Side-chain changes in a minibinder for a bacterial VOC domain-containing protein

The target is a bacterial VOC domain-containing protein, with this sequence: MITGLAHTGICVPDCAAAVAFYREVLGLQVLSPPFVMAGNAIRDDMGGLVSDPTMKAAIVGLPGDGDRVLEVIEYLNIEGSGHRAAAALSDHGLTHVALICDDLDSTRADLESKGVRFLVDGIAEVARVRTTWFADPWGVVFILVEKSRPERPYFAQWD

The starting binder has this sequence: SEEEALKELMIEYVKRFYEANGETEEAKALVAALKKLSPEEVLKKGKEKLPPETQETFDAFFVNGDNSISAAEQVKLNQQ

A model of the two together, with the target as the first chain:
Amino acid sequence: MITGLAHTGICVPDCAAAVAFYREVLGLQVLSPPFVMAGNAIRDDMGGLVSDPTMKAAIVGLPGDGDRVLEVIEYLNIEGSGHRAAAALSDHGLTHVALICDDLDSTRADLESKGVRFLVDGIAEVARVRTTWFADPWGVVFILVEKSRPERPYFAQWD
Amino acid sequence: SEEEALKELMIEYVKRFYEANGETEEAKALVAALKKLSPEEVLKKGKEKLPPETQETFDAFFVNGDNSISAAEQVKLNQQ
Repeated sequence: MITGLAHTGICVPDCAAAVAFYREVLGLQVLSPPFVMAGNAIRDDMGGLVSDPTMKAAIVGLPGDGDRVLEVIEYLNIEGSGHRAAAALSDHGLTHVALICDDLDSTRADLESKGVRFLVDGIAEVARVRTTWFADPWGVVFILVEKSRPERPYFAQWD
Repeated sequence: SEEEALKELMIEYVKRFYEANGETEEAKALVAALKKLSPEEVLKKGKEKLPPETQETFDAFFVNGDNSISAAEQVKLNQQ
């Protein structure tokens, strides 16, 4: 029985640079530093998907937020594509990652001051959440969400 | 030895944790202090420098994980 959603993987050309961005700009914490992994367990897990992988991987997120983390992966022995897979939200497949914030106006202003390129001009309100959209330097699309009822799921913001 | 290699792996992991968190001077001081200790002490005291989730990650990958690749090979992979 599946019991939860857990981590999201992000493949990047430079794990240390991506970790620095997620920590310094997005305010995420490093839970595991960029570190090289290889061996039979890695080959048994994903060797059918990636030939003989040697990967530099890190974990970023918020401590105590359980399995809800980002796994940042750079393949050292395999050339990755420079092309973004989810540039348009209407493309089939994974499109974005959502981040919850406590104050969307100040969070957006802070990210703008740090050079983040927002994909929309302002903040929208839908279903009692406030939202805005940005892309990271590698083209990963994020939505920032401010809930009107922080203790509830984002889809359950009504009284 | 396996023990000495695992010591070196812990030292590098702690170093990179502090560096990744922008604490480069602390990383240097911790590396210097840990290098003076026995392998057993490094595994204990090095982990004490990490948050609980980070300690569990190190153990999962390098202590309780795949034994098909030696600790010495893991150190070599991480010396880049």

Every structure and outcome described here comes from computation, and none has been measured by experiment.

Variant 1. We change the binder's glutamate 12 to leucine and threonine 57 to phenylalanine. Against the starting design, this variant wins on predicted affinity by a wide margin. In helix 1, Leu12 lies against target Phe35 as the glutamate did, but brings no charge to that ring. In helix 4, the threonine touched target Ser32, whereas Phe57 reaches Met37. Binder Phe61 and Phe62 also gain contacts, with target Ile42 and Met37 respectively. Better nonpolar coverage probably explains the gain, though we cannot divide the credit. Both changes go forward into our working design.

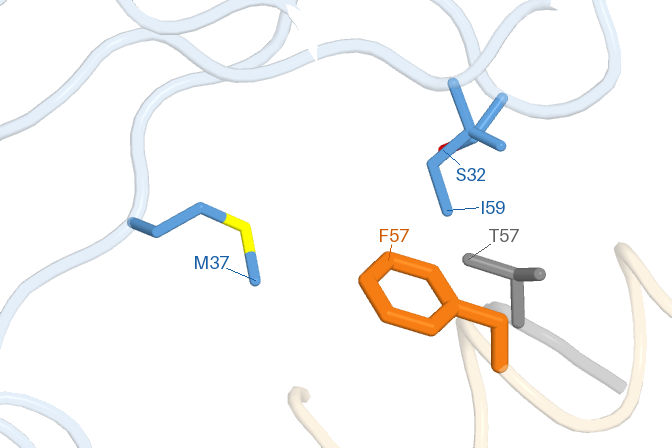
Threonine 57 to phenylalanine near target Ser32, Met37 and Ile59, with the old side chain gray, the new one orange and target residues blue. These views use one predicted model apiece and draw its polar contacts as dashes; the text follows the consensus of the predictions, so the two can differ.

Variant 2. We change tyrosine 13 to phenylalanine and phenylalanine 61 to tyrosine. Compared with the working design, predicted binding is judged worse. Phe13 still rests on target Pro33 and Phe35, but without a hydroxyl it loses the hydrogen bond to Ser32. Tyr61 keeps target Met37 and Ile42, while binder Phe62 leaves Met37. Either the missing hydroxyl or the added one could be responsible.

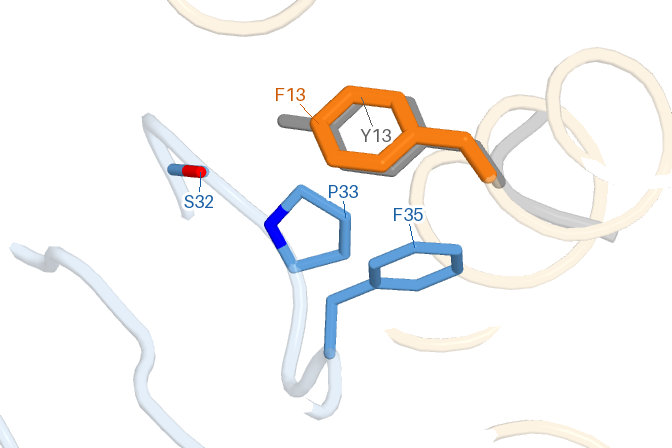
Tyrosine 13 to phenylalanine, with target Ser32, Pro33 and Phe35.

Variant 3. With arginine 16 to leucine and serine 68 to aspartate, the binder may well bind far less avidly, according to the prediction. Arg16 lay along target Pro33 and Phe35, and Ser68, in a binder loop, made hydrogen bonds to target Asn40 and Arg43. Aspartate might seem a natural partner for arginine, but it cannot donate a hydrogen bond as serine can. The variant has no reliable modelled placement, so the cause stays open.

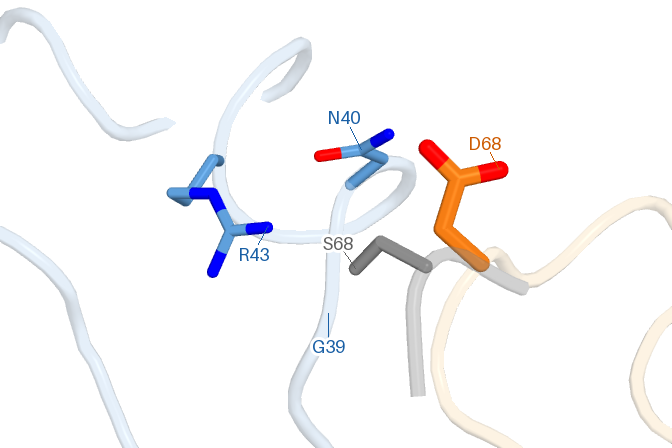
Serine 68 to aspartate, laid onto the earlier design's pose, with target Gly39, Asn40 and Arg43.

Variant 4. We change leucine 12 to arginine and leucine 77 to threonine. Against the working design, this variant loses heavily on predicted affinity. The leucines covered target Phe35 and, from helix 5, Val36; their replacements only graze those residues. Binder Phe62 and Ile69 also lose target Met37 and Ala38. Charged or small polar side chains seem a poor match for this greasy strand.

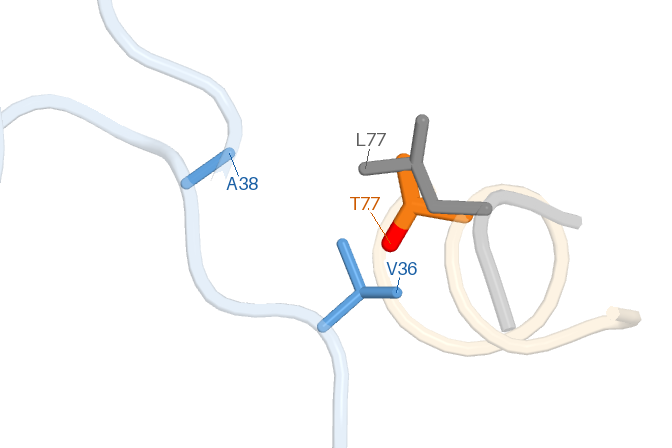
Leucine 77 to threonine, with target Val36 and Ala38.

Variant 5. We change asparagine 21 to leucine and phenylalanine 57 to methionine. Predicted binding is judged much worse. Position 21 trades contact with target Val30 for a backbone hydrogen bond to Arg23. Methionine 57 settles on target Leu31, Ser32 and Ile59 instead of Met37, and binder Phe61 and Phe62 lose their hold on Ile42 and Met37. A rigid ring may support helix 4 better than a flexible chain, although the change at 21 could matter too.

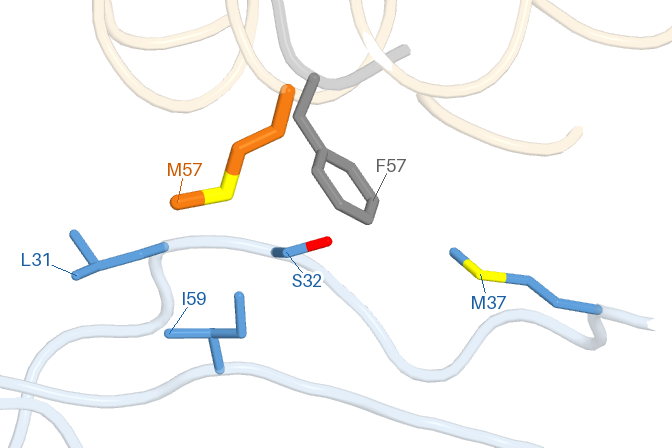
Phenylalanine 57 to methionine, with target Leu31, Ser32, Met37 and Ile59.

Variant 6. With tyrosine 13 to tryptophan and serine 68 to threonine, we expect far less avid binding. No dependable arrangement of the complex emerges, so we cannot read new contacts. Both original side chains used a hydroxyl at the interface, Tyr13 with target Ser32 and Ser68 with Asn40 and Arg43. Tryptophan is bulkier and has no hydroxyl, while threonine adds a branch, so either might spoil a close fit.

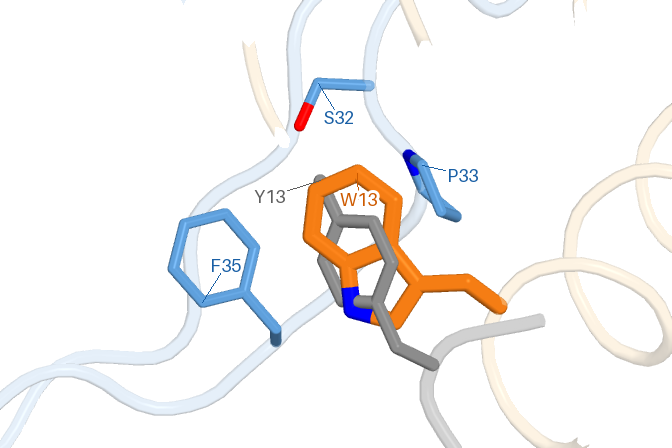
Tyrosine 13 to tryptophan, with target Ser32, Pro33 and Phe35.

Variant 7. We change leucine 9 to tyrosine and phenylalanine 61 to tyrosine. This variant loses to the working design on predicted affinity. Tyr9 touches target Phe35 just as leucine did, so the larger ring finds no new partner. Tyr61 keeps target Met37 but gives up Ile42, and binder Ser68 loses a hydrogen bond to Asn40. The hydroxyls may be bringing polarity to nonpolar sites with nothing in return.

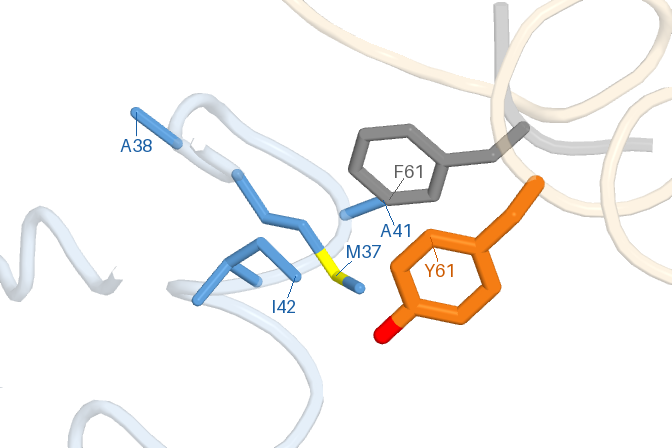
Phenylalanine 61 to tyrosine, with target Met37, Ala38, Ala41 and Ile42.

Variant 8. We change tyrosine 13 to isoleucine and phenylalanine 61 to tyrosine. Modelled binding is judged far worse. This time Tyr61 keeps its packing and adds a hydrogen bond to the backbone of target Ala38. Ile13, however, only brushes target Pro33 and reaches neither Ser32 nor Phe35. Binder Leu9, Leu12 and Arg16 all come off Phe35 as well, suggesting that the ring at 13 helps seat helix 1.

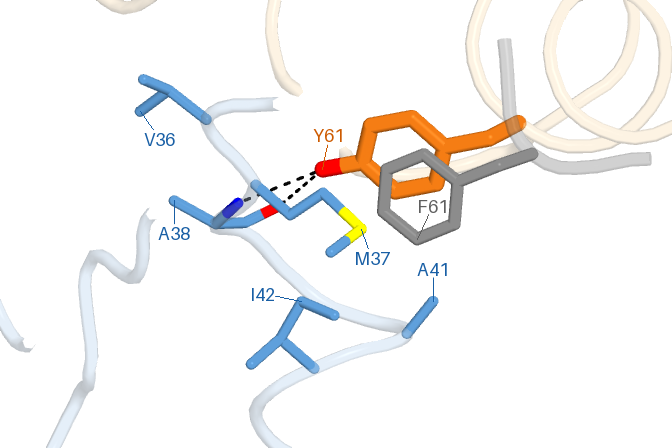
Phenylalanine 61 to tyrosine, with target Val36, Met37, Ala38, Ala41 and Ile42.

Variant 9. With phenylalanine 61 to leucine and phenylalanine 62 to tyrosine, the binder is predicted to hold the target much less avidly. These neighbours in helix 4 together covered target Phe35, Met37 and Ile42. One becomes smaller and the other more polar, but the resulting model is too uncertain to show which matters.

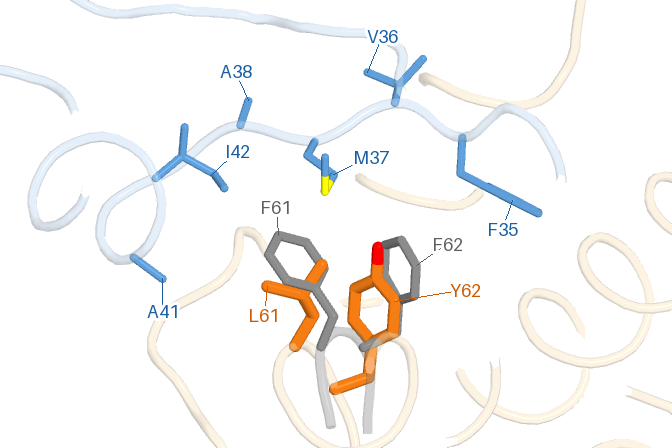
Phenylalanine 61 to leucine and phenylalanine 62 to tyrosine, with target Phe35, Val36, Met37, Ala38, Ala41 and Ile42.

Variant 10. We change phenylalanine 17 to valine and phenylalanine 61 to tyrosine. Against the working design, this variant loses badly on computed affinity. Val17 still meets target Pro33, and Tyr61 still meets Met37 and Ile42. Elsewhere, binder Phe62 and Ile69 lose contacts while Phe57 and Gln74 gain them. Valine presumably covers less of the proline, but the contacts do not explain so large a drop.

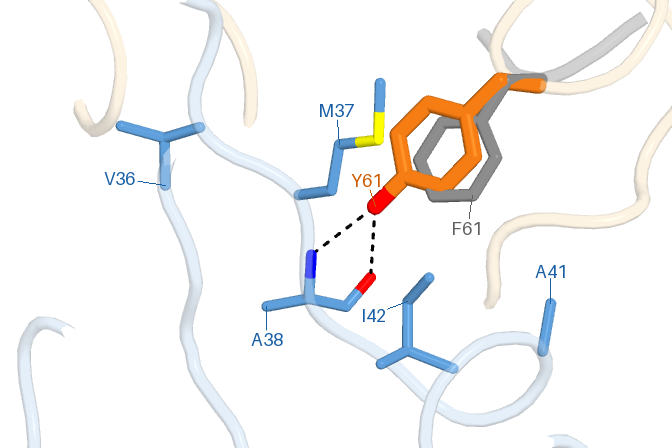
Phenylalanine 61 to tyrosine, with target Val36, Met37, Ala38, Ala41 and Ile42.

Variant 11. We change tyrosine 13 to isoleucine and glycine 22 to tryptophan. Predicted binding is judged much worse. Trp22, in a loop, leans on target Arg23, which glycine scarcely reached. But Ile13 makes no lasting contact, binder Leu9 and Leu12 leave target Phe35, and Arg16 leaves Pro33. Helix 1 loosens much as in variant 8, which points toward the shared loss of tyrosine.

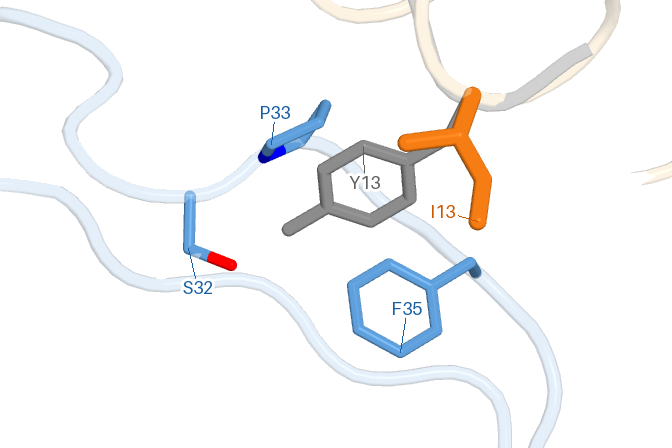
Tyrosine 13 to isoleucine, with target Ser32, Pro33 and Phe35.

Variant 12. With phenylalanine 61 to leucine and glutamine 74 to leucine, the binder may well bind more avidly, the model suggests. Leu61 gives up the ring's packing on target Met37 and Ile42 and only skims the surface. In helix 5, though, Leu74 now meets Met37, where glutamine had no stable contact. Binder Phe57 moves from target Met37 to Leu31, Thr54 also packs against Leu31, and Phe17 gains Val30. Apparently Met37 can get its nonpolar cover from another helix. Leu61 also appeared in variant 9, so its value may depend on its neighbours. Both changes join the working design.

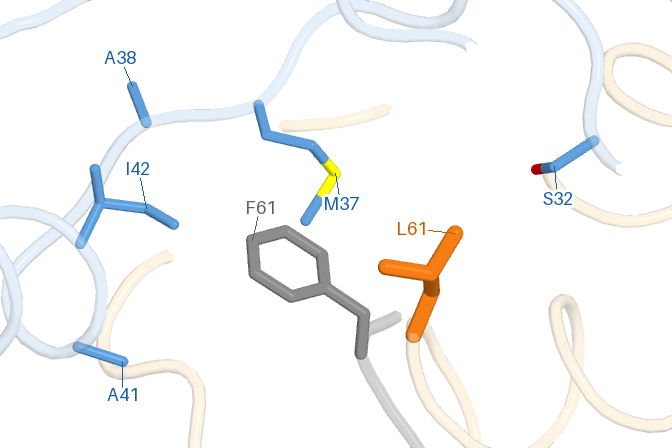
Phenylalanine 61 to leucine, with target Ser32, Met37, Ala38, Ala41 and Ile42.

Variant 13. We change arginine 16 to phenylalanine and alanine 71 to leucine. Against the new working design, this variant loses by a wide margin on predicted affinity. Phe16 takes over the arginine's contacts with target Pro33 and Phe35, and position 71 has no steady target contact before or after. Yet the binder shifts. Its Asn21 gains hydrogen bonds, but Leu12 leaves target Phe35, Phe17 leaves Val30, and Thr54 loses its hydrogen bond to the Leu31 backbone. Extra bulk at 71 might act indirectly, through the binder's own packing.

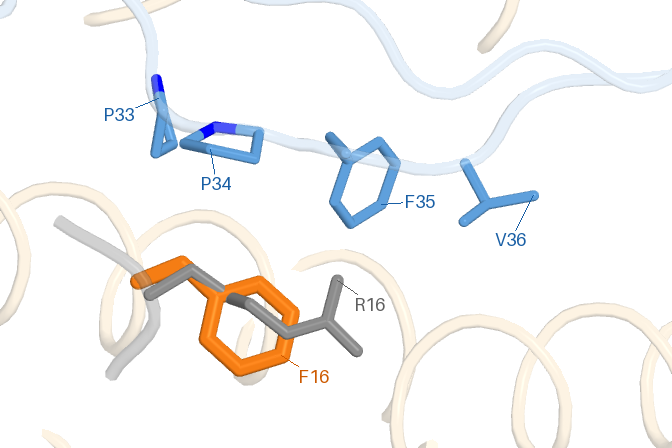
Arginine 16 to phenylalanine, with target Pro33, Pro34, Phe35 and Val36.

Variant 14. We change arginine 16 to phenylalanine and isoleucine 69 to glutamine. Predicted binding is judged better. Phe16 again sits on target Pro33 and Phe35, rings that should suit an aromatic partner. Ile69 packed against target Ala38 and Gly39, whereas Gln69 hydrogen-bonds to the exposed Gly39 backbone. Binder Asn67 gains target Ala41, though Ser68 loses its bond to the Asn40 backbone and Asn21 leaves Val30. The contrast with variant 13 suggests that the accompanying change matters, but nothing tests Phe16 alone. We carry both changes forward.

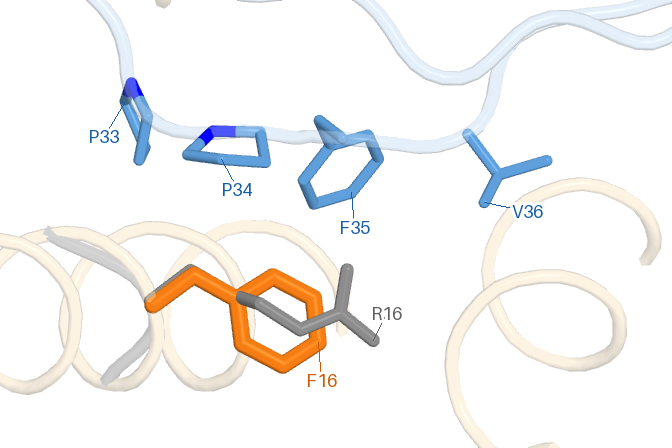
Arginine 16 to phenylalanine, with target Pro33, Pro34, Phe35 and Val36.

Variant 15. With alanine 20 to leucine and leucine 74 to tyrosine, we expect much less avid binding. Position 20 keeps its backbone hydrogen bond to target Arg23 but moves from Val30 to Pro33 and Pro34. Tyr74 still touches target Met37, while binder Phe62 loses it and Asn67 loses Ala41. Both replacements are larger, and either may crowd a site that was already filled.

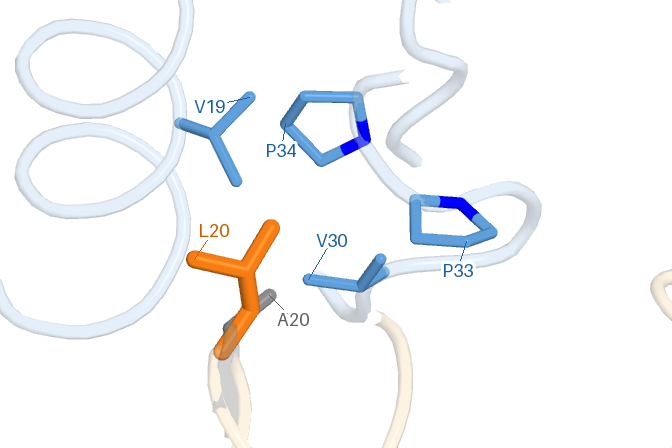
Alanine 20 to leucine, with target Val19, Val30, Pro33 and Pro34.

Variant 16. We change glutamate 53 to asparagine and asparagine 78 to glutamine. This variant loses heavily to the working design on predicted affinity. Glu53 touched target Pro63 and hydrogen-bonded to the Gly64 backbone. Asn78 lay against target Phe35 and Val36, bonding to the Val36 backbone. Such bonds depend on reach, and one side chain shortens while the other lengthens. That is only an inference, because the variant cannot be placed with confidence.

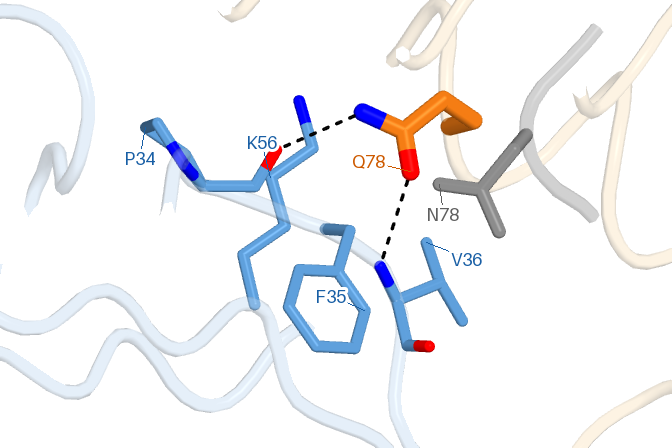
Asparagine 78 to glutamine, with target Pro34, Phe35, Val36 and Lys56.

Variant 17. We change leucine 12 to phenylalanine and phenylalanine 16 to tryptophan. Computed binding is judged far worse. The original residues sit a helical turn apart and share target Phe35, with Phe16 also on Pro33. Enlarging both may overfill that space, though there is no trustworthy model in which to check.

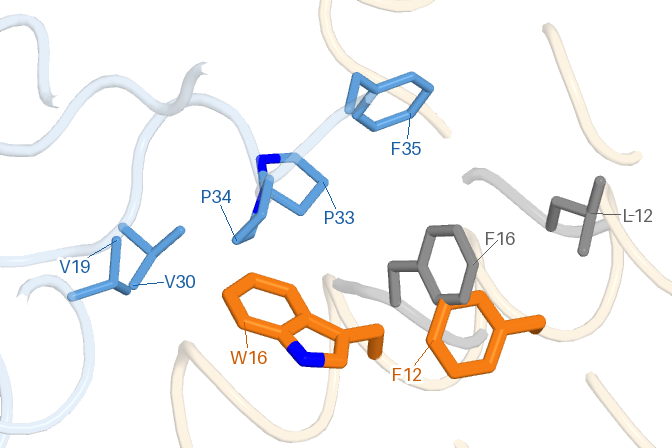
Phenylalanine 16 to tryptophan and leucine 12 to phenylalanine, with target Val19, Val30, Pro33, Pro34 and Phe35.

The best design overall is variant 14, which carries Leu12, Phe16, Phe57, Leu61, Gln69 and Leu74. It has a confidently modelled interface and is predicted to bind far better than the starting design.

Its sequence is: SEEEALKELMILYVKFFYEANGETEEAKALVAALKKLSPEEVLKKGKEKLPPETQEFFDALFVNGDNSQSAAELVKLNQQ

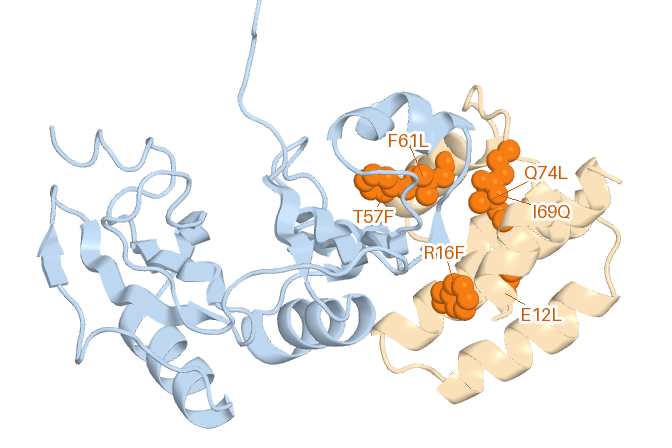
The final complex, with the target pale blue, the binder pale orange and side chains that differ from the start as orange spheres.

So what does this target want? The predictions favor nonpolar cover along its stretch from Val30 to Met37. Around target Pro33 and Phe35, that means leucines at binder positions 9 and 12, phenylalanines at 16 and 17, and tyrosine at 13, whose hydroxyl also reaches Ser32. Binder Phe57 covers target Leu31, Ser32 and Ile59, Phe62 and Leu74 share Met37, and Leu77 covers Val36. Position 61 can be leucine when 74 is leucine too.

Around that core, the predictions favor hydrogen bonds, mostly to the target's backbone: binder Glu53 to Gly64, Thr54 to Leu31, Gln69 to Gly39 and Asn78 to Val36. A small Ala20 sits by target Val30 and Arg23, and Ser68 bonds to Asn40.

Because changes came in pairs, the cautions are tentative. The predictions disfavor replacing binder Tyr13 or Ser68, putting tyrosine at 61, and placing charged or small polar side chains at 12 and 77. They also disfavor extra bulk at 12, 16, 20 and 74 beyond what this design already carries.